# Mutating a minibinder against a histidine phosphatase family protein

The target is a histidine phosphatase family protein from a hydrothermal vent metagenome.

Target sequence: MLNVVMVRHGQTEGNAGGLIQGQNDTPLTAEGIKDTLAKAVKLEKFKFNTVYSSDLGRAKHTLKALRGALPSLPEAVYSKHLREIDFGEYTGMKKEEIMPTILRHKADTSMKYPGGESGDDLIKRVRRFFTKCLDRHKNETVLVVSHYGVMETVIRKFTDRPADVPVTIDPEAVYQLCFDGLTSANVKVL

Starting minibinder: MSEEKLKKIEKKLEKLIEKAIKKGQAKMVEALIKEVKNPEIKKLAKKVLARYLKKYGSKYEEKGKKYYKKHDDGAPPELFLLFPLLQP

Here is the predicted structure of the unmutated complex.
Amino acid sequence: MLNVVMVRHGQTEGNAGGLIQGQNDTPLTAEGIKDTLAKAVKLEKFKFNTVYSSDLGRAKHTLKALRGALPSLPEAVYSKHLREIDFGEYTGMKKEEIMPTILRHKADTSMKYPGGESGDDLIKRVRRFFTKCLDRHKNETVLVVSHYGVMETVIRKFTDRPADVPVTIDPEAVYQLCFDGLTSANVKVL
Amino acid sequence: MSEEKLKKIEKKLEKLIEKAIKKGQAKMVEALIKEVKNPEIKKLAKKVLARYLKKYGSKYEEKGKKYYKKHDDGAPPELFLLFPLLQP
């Protein structure tokens, strides 16, 4: 049994501007830091054995804010497998303009963003990360700082839910997932 | 496409497009409709969108801007459900 507590990075300037970031970074906003500190309050009740984080700057900056509020957090283990999907040539474009493209790629996960990744690429690296996590951690609690696409993938692929119900990640929520094997995690939203 | 099937699709489009507009997602719905290949579905979706844009005007536009700021690569639930209806 593995208890995974997932949080998304704080709001960035790219988010505030409605831009697709993928694996390009912009700074956290003041609102992003404020919301991150609110998440830290919800995290106080956990004792984390290990902290994992995306190695992208916005995740690192979010973790720095969390550690400021929670000085007992263990040192982070950074993983490229926890990065947001690489949107390739669509990076930096306005989300509202490319929403049909995003939906097309969600409907066909074999379809690669030019210069970037496919949904299948994302699923494979997220699965690899959590398979290794389950092998390494028995009856432990881990914190994972990551991105919308990764969290959506975990909930869509590794929890017991109807396929026709859309997954929406609340960026301000803390997600607790209890794994008893990779395919049937229980989800609690804090 | 049969008239019965089109009426079923219209009912679902009305529900989802109205919800999307009330969440400030009109521009994303417009973008999606522009890429519809089936002319019967495209015409129907345009009609439904125009009806609710006339009913609500720009009332929910600021709500949409706030939504974009919070969700960097997520698809709004209404658009996720609309996509298969529009891609027959």

All structures and binding effects described here are computed, not measured.

## M to K at position 28

M to K at position 28 is predicted to be a large step back from the starting design. In the binder's second helix, M28 rests against target E96 and M99, whereas the mutant cannot be placed reliably. Lysine might seem a good partner for E96, but its charged tip probably suits the greasy M99 poorly.

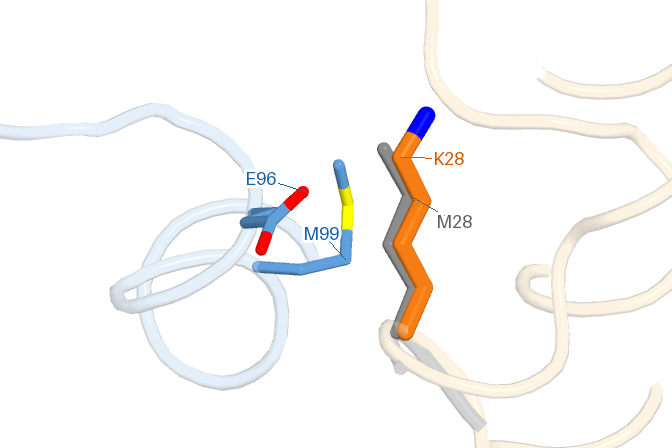
M to K at position 28 beside target E96 and M99, with the old side chain gray, the new one orange and target residues blue. Here and below, any dashes link polar atoms that lie close in one sampled model; a bond that most other predictions lack is treated as absent in the text.

## A to M at position 31, L to F at 32, E to V at 35, F to W at 83

This mutant behaves as a much weaker binder in the model, with no dependable pose. Originally, A31, L32 and E35 of the second helix surround target P100, with L32 also reaching L103 and E35 forming a salt bridge to R104. F83, in the fifth helix, covers target L103, R104 and A107. Added bulk and the missing charge could both hurt, but no single mutation can be blamed.

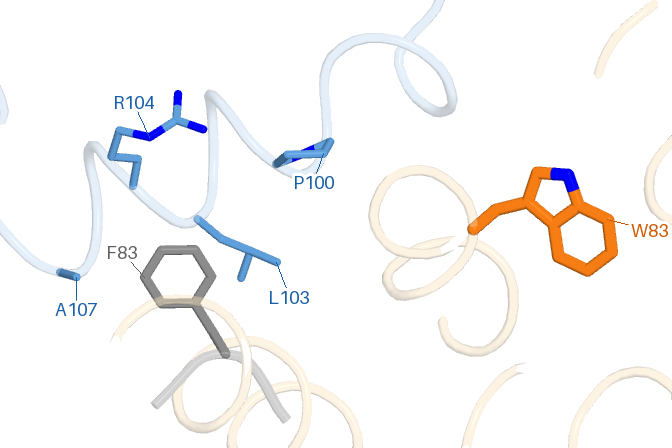
F to W at position 83, laid onto the earlier design's pose, near target P100, L103, R104 and A107.

## L to Q at position 79

With L to Q at position 79, predicted binding worsens sharply. L79, in the fifth helix, lies against target M99, and the mutant's pose is uncertain. Glutamine is similar in size but polar, which suggests that this spot needs hydrophobic contact.

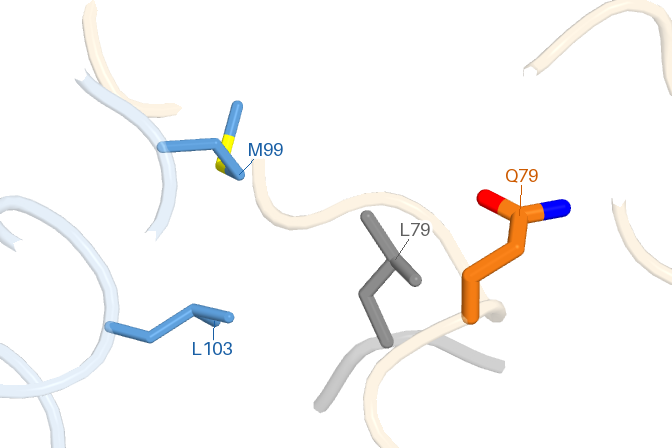
L to Q at position 79, with target M99 and L103.

## K to M at position 69

In silico, K to M at position 69 leaves affinity on par with the starting design. Both side chains lean from the fourth helix onto target A16, and M69 adds a backbone hydrogen bond to target Q11. The lysine's charge appears dispensable.

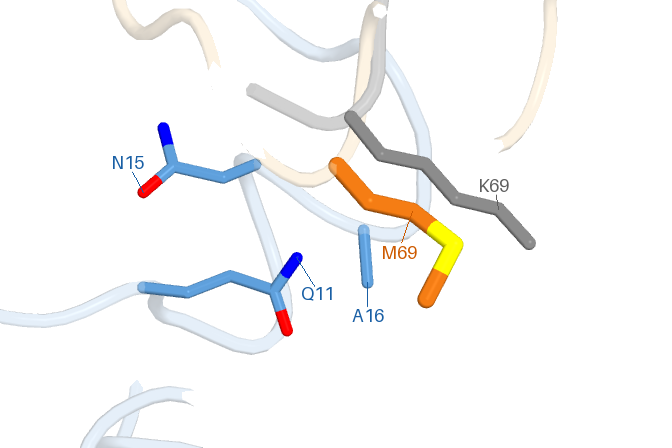
K to M at position 69, with target Q11, N15 and A16.

## K to N at position 27, M to F at 28, K to H at 70, F to E at 83

These mutations together give a predicted regression from the starting design. N27 hydrogen-bonds to target E96, which K27 only grazed, and F28 keeps methionine's partners while adding target K95. In the fourth helix, H70 trades a salt bridge to target E172 for a hydrogen bond and gains contacts with R8 and P171. E83 gives up nearly all of phenylalanine's hold on target L103, R104 and A107. Losing that nonpolar cover is a plausible cost, though it is not tested alone.

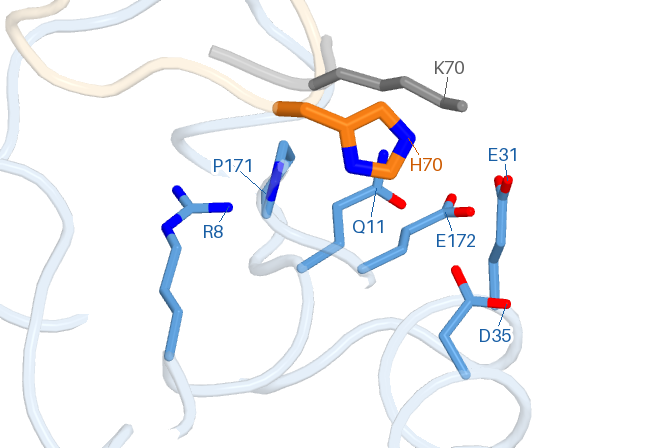
K to H at position 70, near target R8, P171 and E172.

## A to N at position 31

A to N at position 31 yields an improved binder in the model. Alanine simply touches target P100, whereas asparagine hydrogen-bonds to the backbone of target E96. A short polar side chain that reaches the main chain can help fix one helix against another, which may outweigh binder A75 slipping off target L103. This mutant becomes the best design so far.

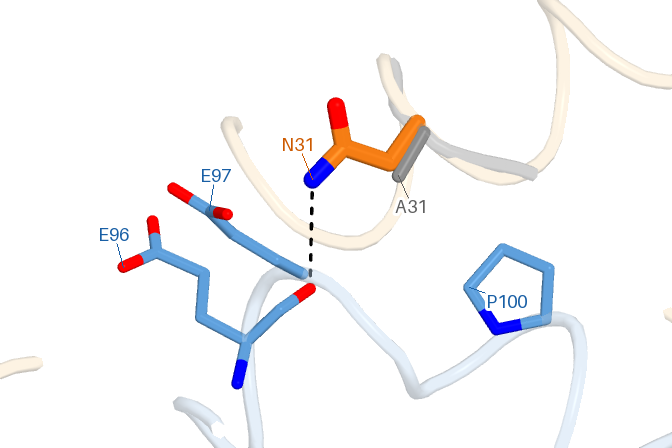
A to N at position 31, with target E96, E97 and P100.

## F to E at position 80

With F to E at position 80, predicted binding improves again. Phenylalanine in the fifth helix rests on target P166. Glutamate keeps that contact, reaches L103 and forms salt bridges with K106 and R156, while binder L79 also meets L103. The positive partners seem to outweigh repulsion from nearby target E152. The mutation is carried forward alongside N31.

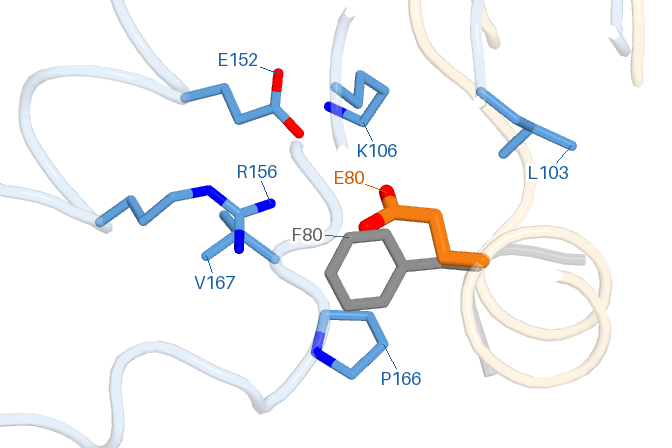
F to E at position 80, among target L103, K106, E152, R156 and P166.

## N to G at position 31, L to Y at 79, L to A at 81, P to D at 88

Computed affinity for this mutant falls far below the best design so far, and no trustworthy pose emerges. Glycine removes the side chain that bonds to target E96. In the fifth helix, tyrosine adds bulk where L79 meets target L103, and alanine shortens the side chain resting on target P166. The binder's terminal P88 has no lasting contact to lose. The individual costs cannot be separated.

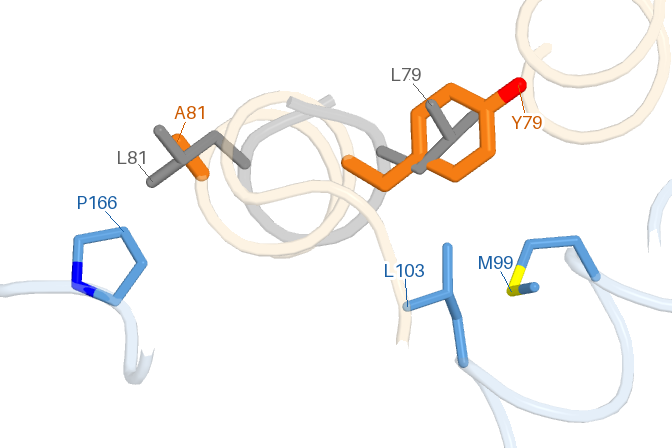
L to Y at position 79 and L to A at position 81, with target M99, L103 and P166.

## N to K at position 31, L to Y at 32, K to N at 69, H to V at 71

This combination is a large predicted regression from the best design so far. K31 loses the hydrogen bond to target E96 and the contact with P100, while Y32 keeps leucine's partners. In the fourth helix, N69 exchanges a bond to target Q11 for one to A16, and V71 exchanges a backbone bond to target K95 for contact with Y148. Since N31 helps when introduced alone, its removal probably contributes.

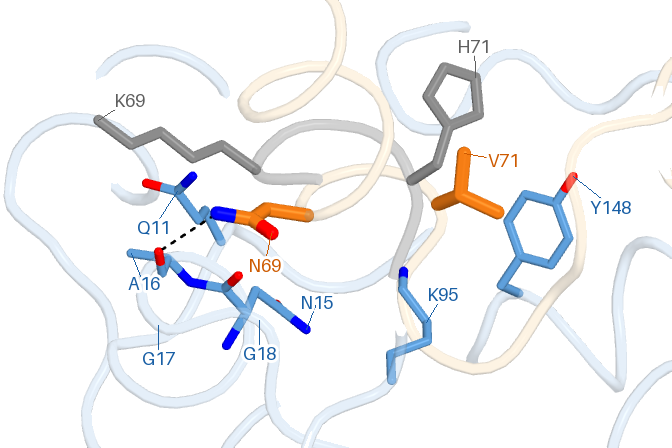
K to N at position 69 and H to V at position 71, near target Q11, A16, K95 and Y148.

## H to F at position 71

H to F at position 71 behaves in the model much like the best design so far. Histidine's backbone bond to target K95 gives way to a nonpolar ring against target Y148 and T168. Binder D73 gains hydrogen bonds to the backbone of target Q21 and G22, but binder K69 and K70 lose their links to target Q11 and E172. Gains and losses may cancel, and the mutation is not kept.

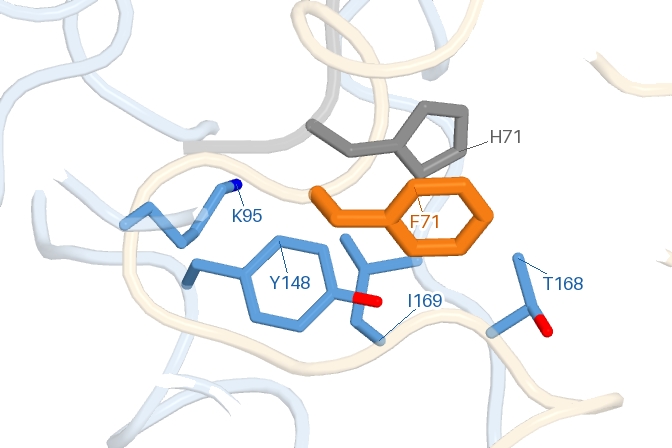
H to F at position 71, with target K95, Y148 and T168.

## D to G at position 73

With D to G at position 73, predicted binding holds. The aspartate, in the loop after the fourth helix, touches target F87 and sits close to the similarly charged E84. Glycine drops both contacts and makes a backbone hydrogen bond to target K95. Relief from repulsion may offset the lost packing, and D73 stays.

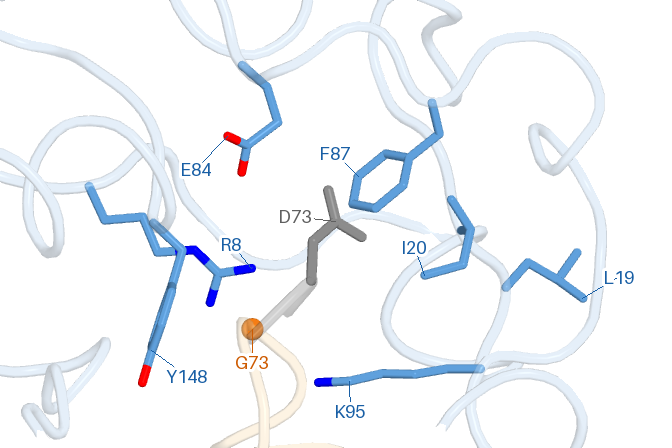
D to G at position 73, near target E84, F87 and K95.

## E to D at position 35, K to Q at 70, L to I at 81, F to W at 83

In silico, this mutant's affinity declines relative to the best design so far. D35 keeps the salt bridge to target R104, and I81 still meets target P166. Q70 forfeits salt bridges to target E31 and E172, though it hydrogen-bonds to the latter. W83 leaves target R104 and A107 for P100, while binder L79 and E80 lose target L103. Weaker charge pairing or the larger ring could be responsible.

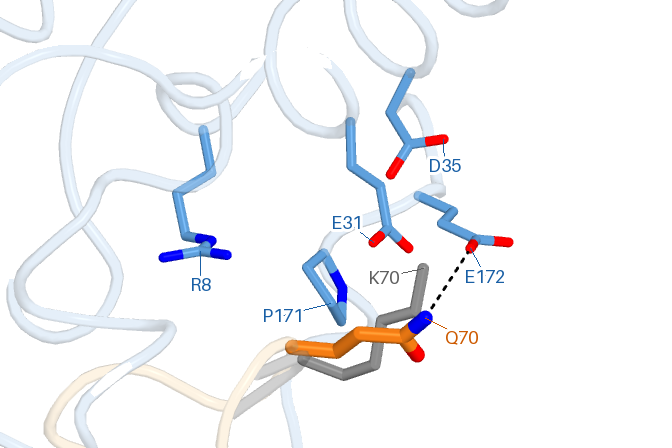
K to Q at position 70, with target R8, E31, P171 and E172.

## Y to A at position 68

Y to A at position 68 brings no clear predicted change from the best design so far. From the fourth helix, tyrosine lies against target K95 and hydrogen-bonds to E96, while alanine makes no persistent contact. These interactions evidently add little, although the contacts do not show why. Y68 remains.

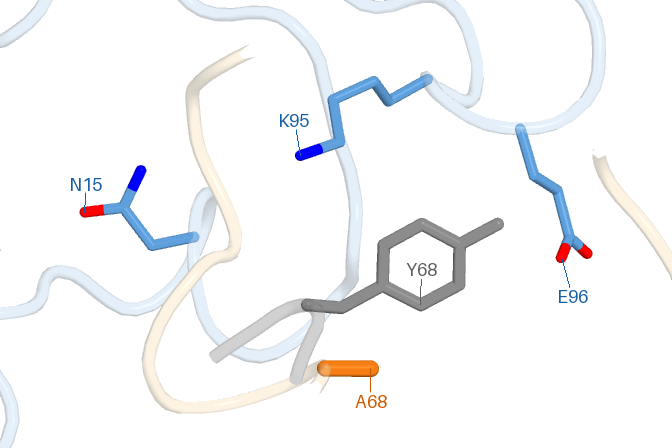
Y to A at position 68, with target N15, K95 and E96.

## E to N at position 14

E to N at position 14 gives a modelled binder equivalent to the best design so far. Neither residue engages the target consistently from this first-helix position, so a neutral result is unsurprising. E14 is retained.

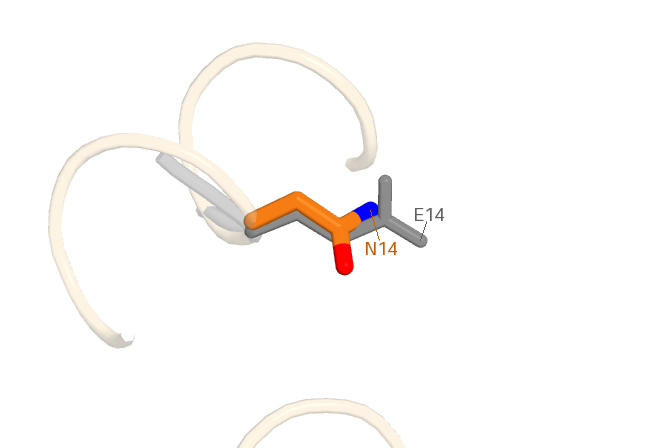
E to N at position 14, with no target residue close enough to be drawn.

## F to Y at position 83

With F to Y at position 83, predicted binding is essentially unchanged. Both rings cover target L103, R104 and A107, so the added hydroxyl seems tolerated without being useful. The mutant is not adopted.

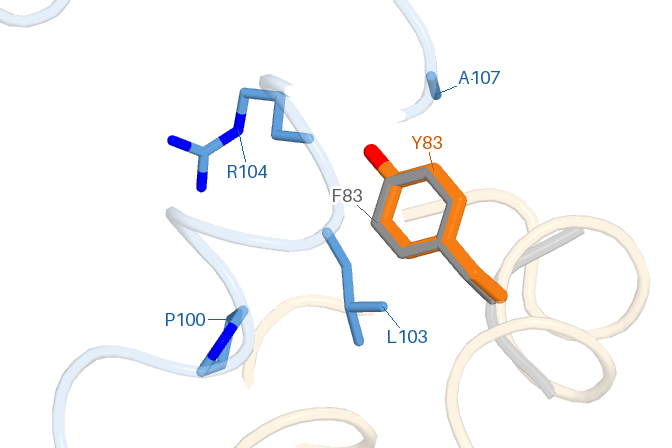
F to Y at position 83, with target P100, L103, R104 and A107.

## K to E at position 69

For K to E at position 69, computed affinity stays level with the best design so far, which is retained. Glutamate preserves the contact with target A16 and the backbone bond to Q11. With positive, neutral and negative side chains all tolerated, charge appears unimportant here.

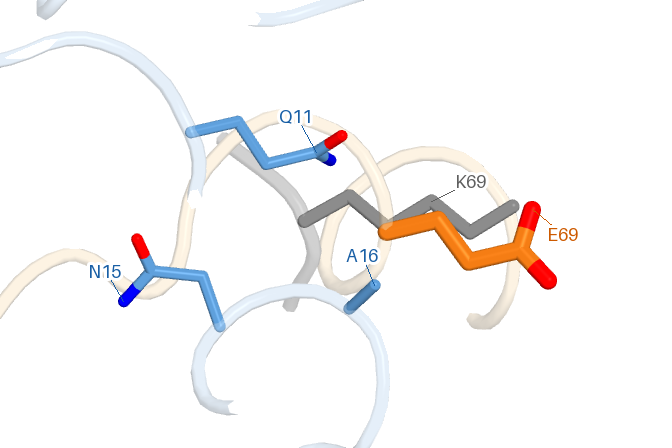
K to E at position 69, with target Q11, N15 and A16.

## K to S at position 69, H to F at 71, D to G at 72, F to Y at 83

Together, these mutations are a predicted improvement on the best design so far, and all are carried forward. S69 loses the bond to target Q11 and only brushes the surface. F71 settles against target Y148 and T168, and Y83 keeps phenylalanine's partners. In the loop, G72 gives up a salt bridge to target R8 and a hydrogen bond to N15 but keeps its backbone bond to K95. Binder D73 again bonds to the backbone of target Q21 and G22, and binder K70 loses its salt bridge to E172.

F71 and Y83 are each neutral alone, so the gain presumably involves S69, G72 or the combination. Glycine's flexibility may help the loop settle, but no mutant isolates this.

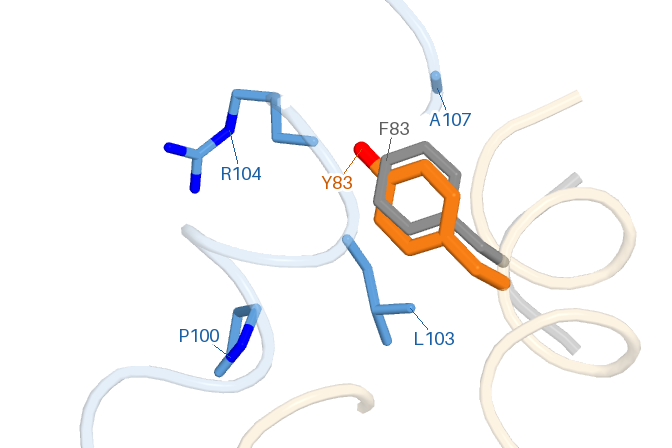
F to Y at position 83, with target P100, L103, R104 and A107.

## K to N at position 27, E to L at 35, K to E at 70, D to E at 73

This mutant behaves as a weaker binder in the model than the best design so far. N27 lets go of target E96, L35 cannot form the salt bridge to target R104, and E70 largely withdraws from target R8 and P171. E73 keeps the bonds to the backbone of target Q21 and G22. Binder N31 also loses target E96 and P100, so a loosened second helix is one possible explanation. None of these mutations is kept.

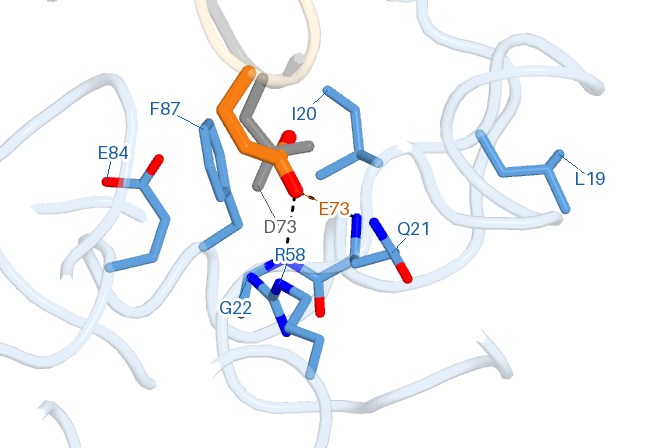
D to E at position 73, near target I20, Q21, G22, E84 and F87.

## The best design overall

The best design carries N31, S69, F71, G72, E80 and Y83. It is predicted to bind far better than the starting design, with a confidently modelled interface.

Final sequence: MSEEKLKKIEKKLEKLIEKAIKKGQAKMVENLIKEVKNPEIKKLAKKVLARYLKKYGSKYEEKGKKYYSKFGDGAPPELELLYPLLQP

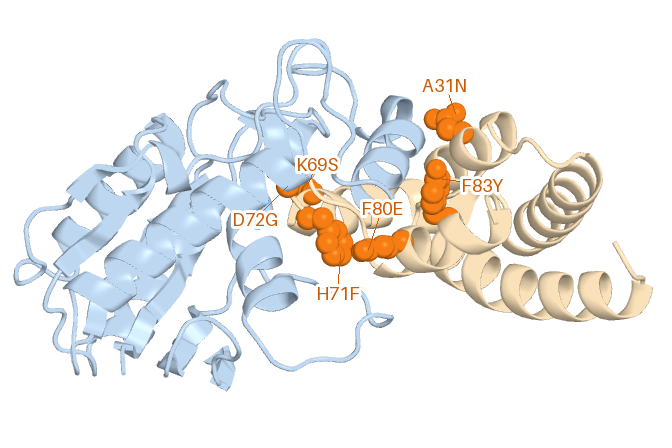
The whole final complex, with the target pale blue, the binder pale orange and side chains that differ from the start as orange spheres.

## What this target wants from a binder

The predictions favor nonpolar cover along the target helix bearing M99, P100 and L103. Binder M28 and L79 have the clearest support, since a charged or polar replacement at either is very costly. L32 and a phenylalanine or tyrosine at 83 extend that cover, and L81 rests on target P166, though the evidence for 32 and 81 is less direct.

They also favor well-placed polar groups: asparagine at binder position 31 for the backbone of target E96, and glutamate at 80 for target K106 and R156. An acidic residue at 35 pairs with target R104, but its value is not tested alone. S69, F71, G72 and Y83 are favored as a set, while positions 14, 68, 69 and 73 tolerate the single mutations tried.

The modelled results argue against lysine at 28 and glutamine at 79. More tentatively, they argue against giving up N31, replacing K70, or putting tryptophan or glutamate at 83, since those mutations appear only in combinations that fare worse.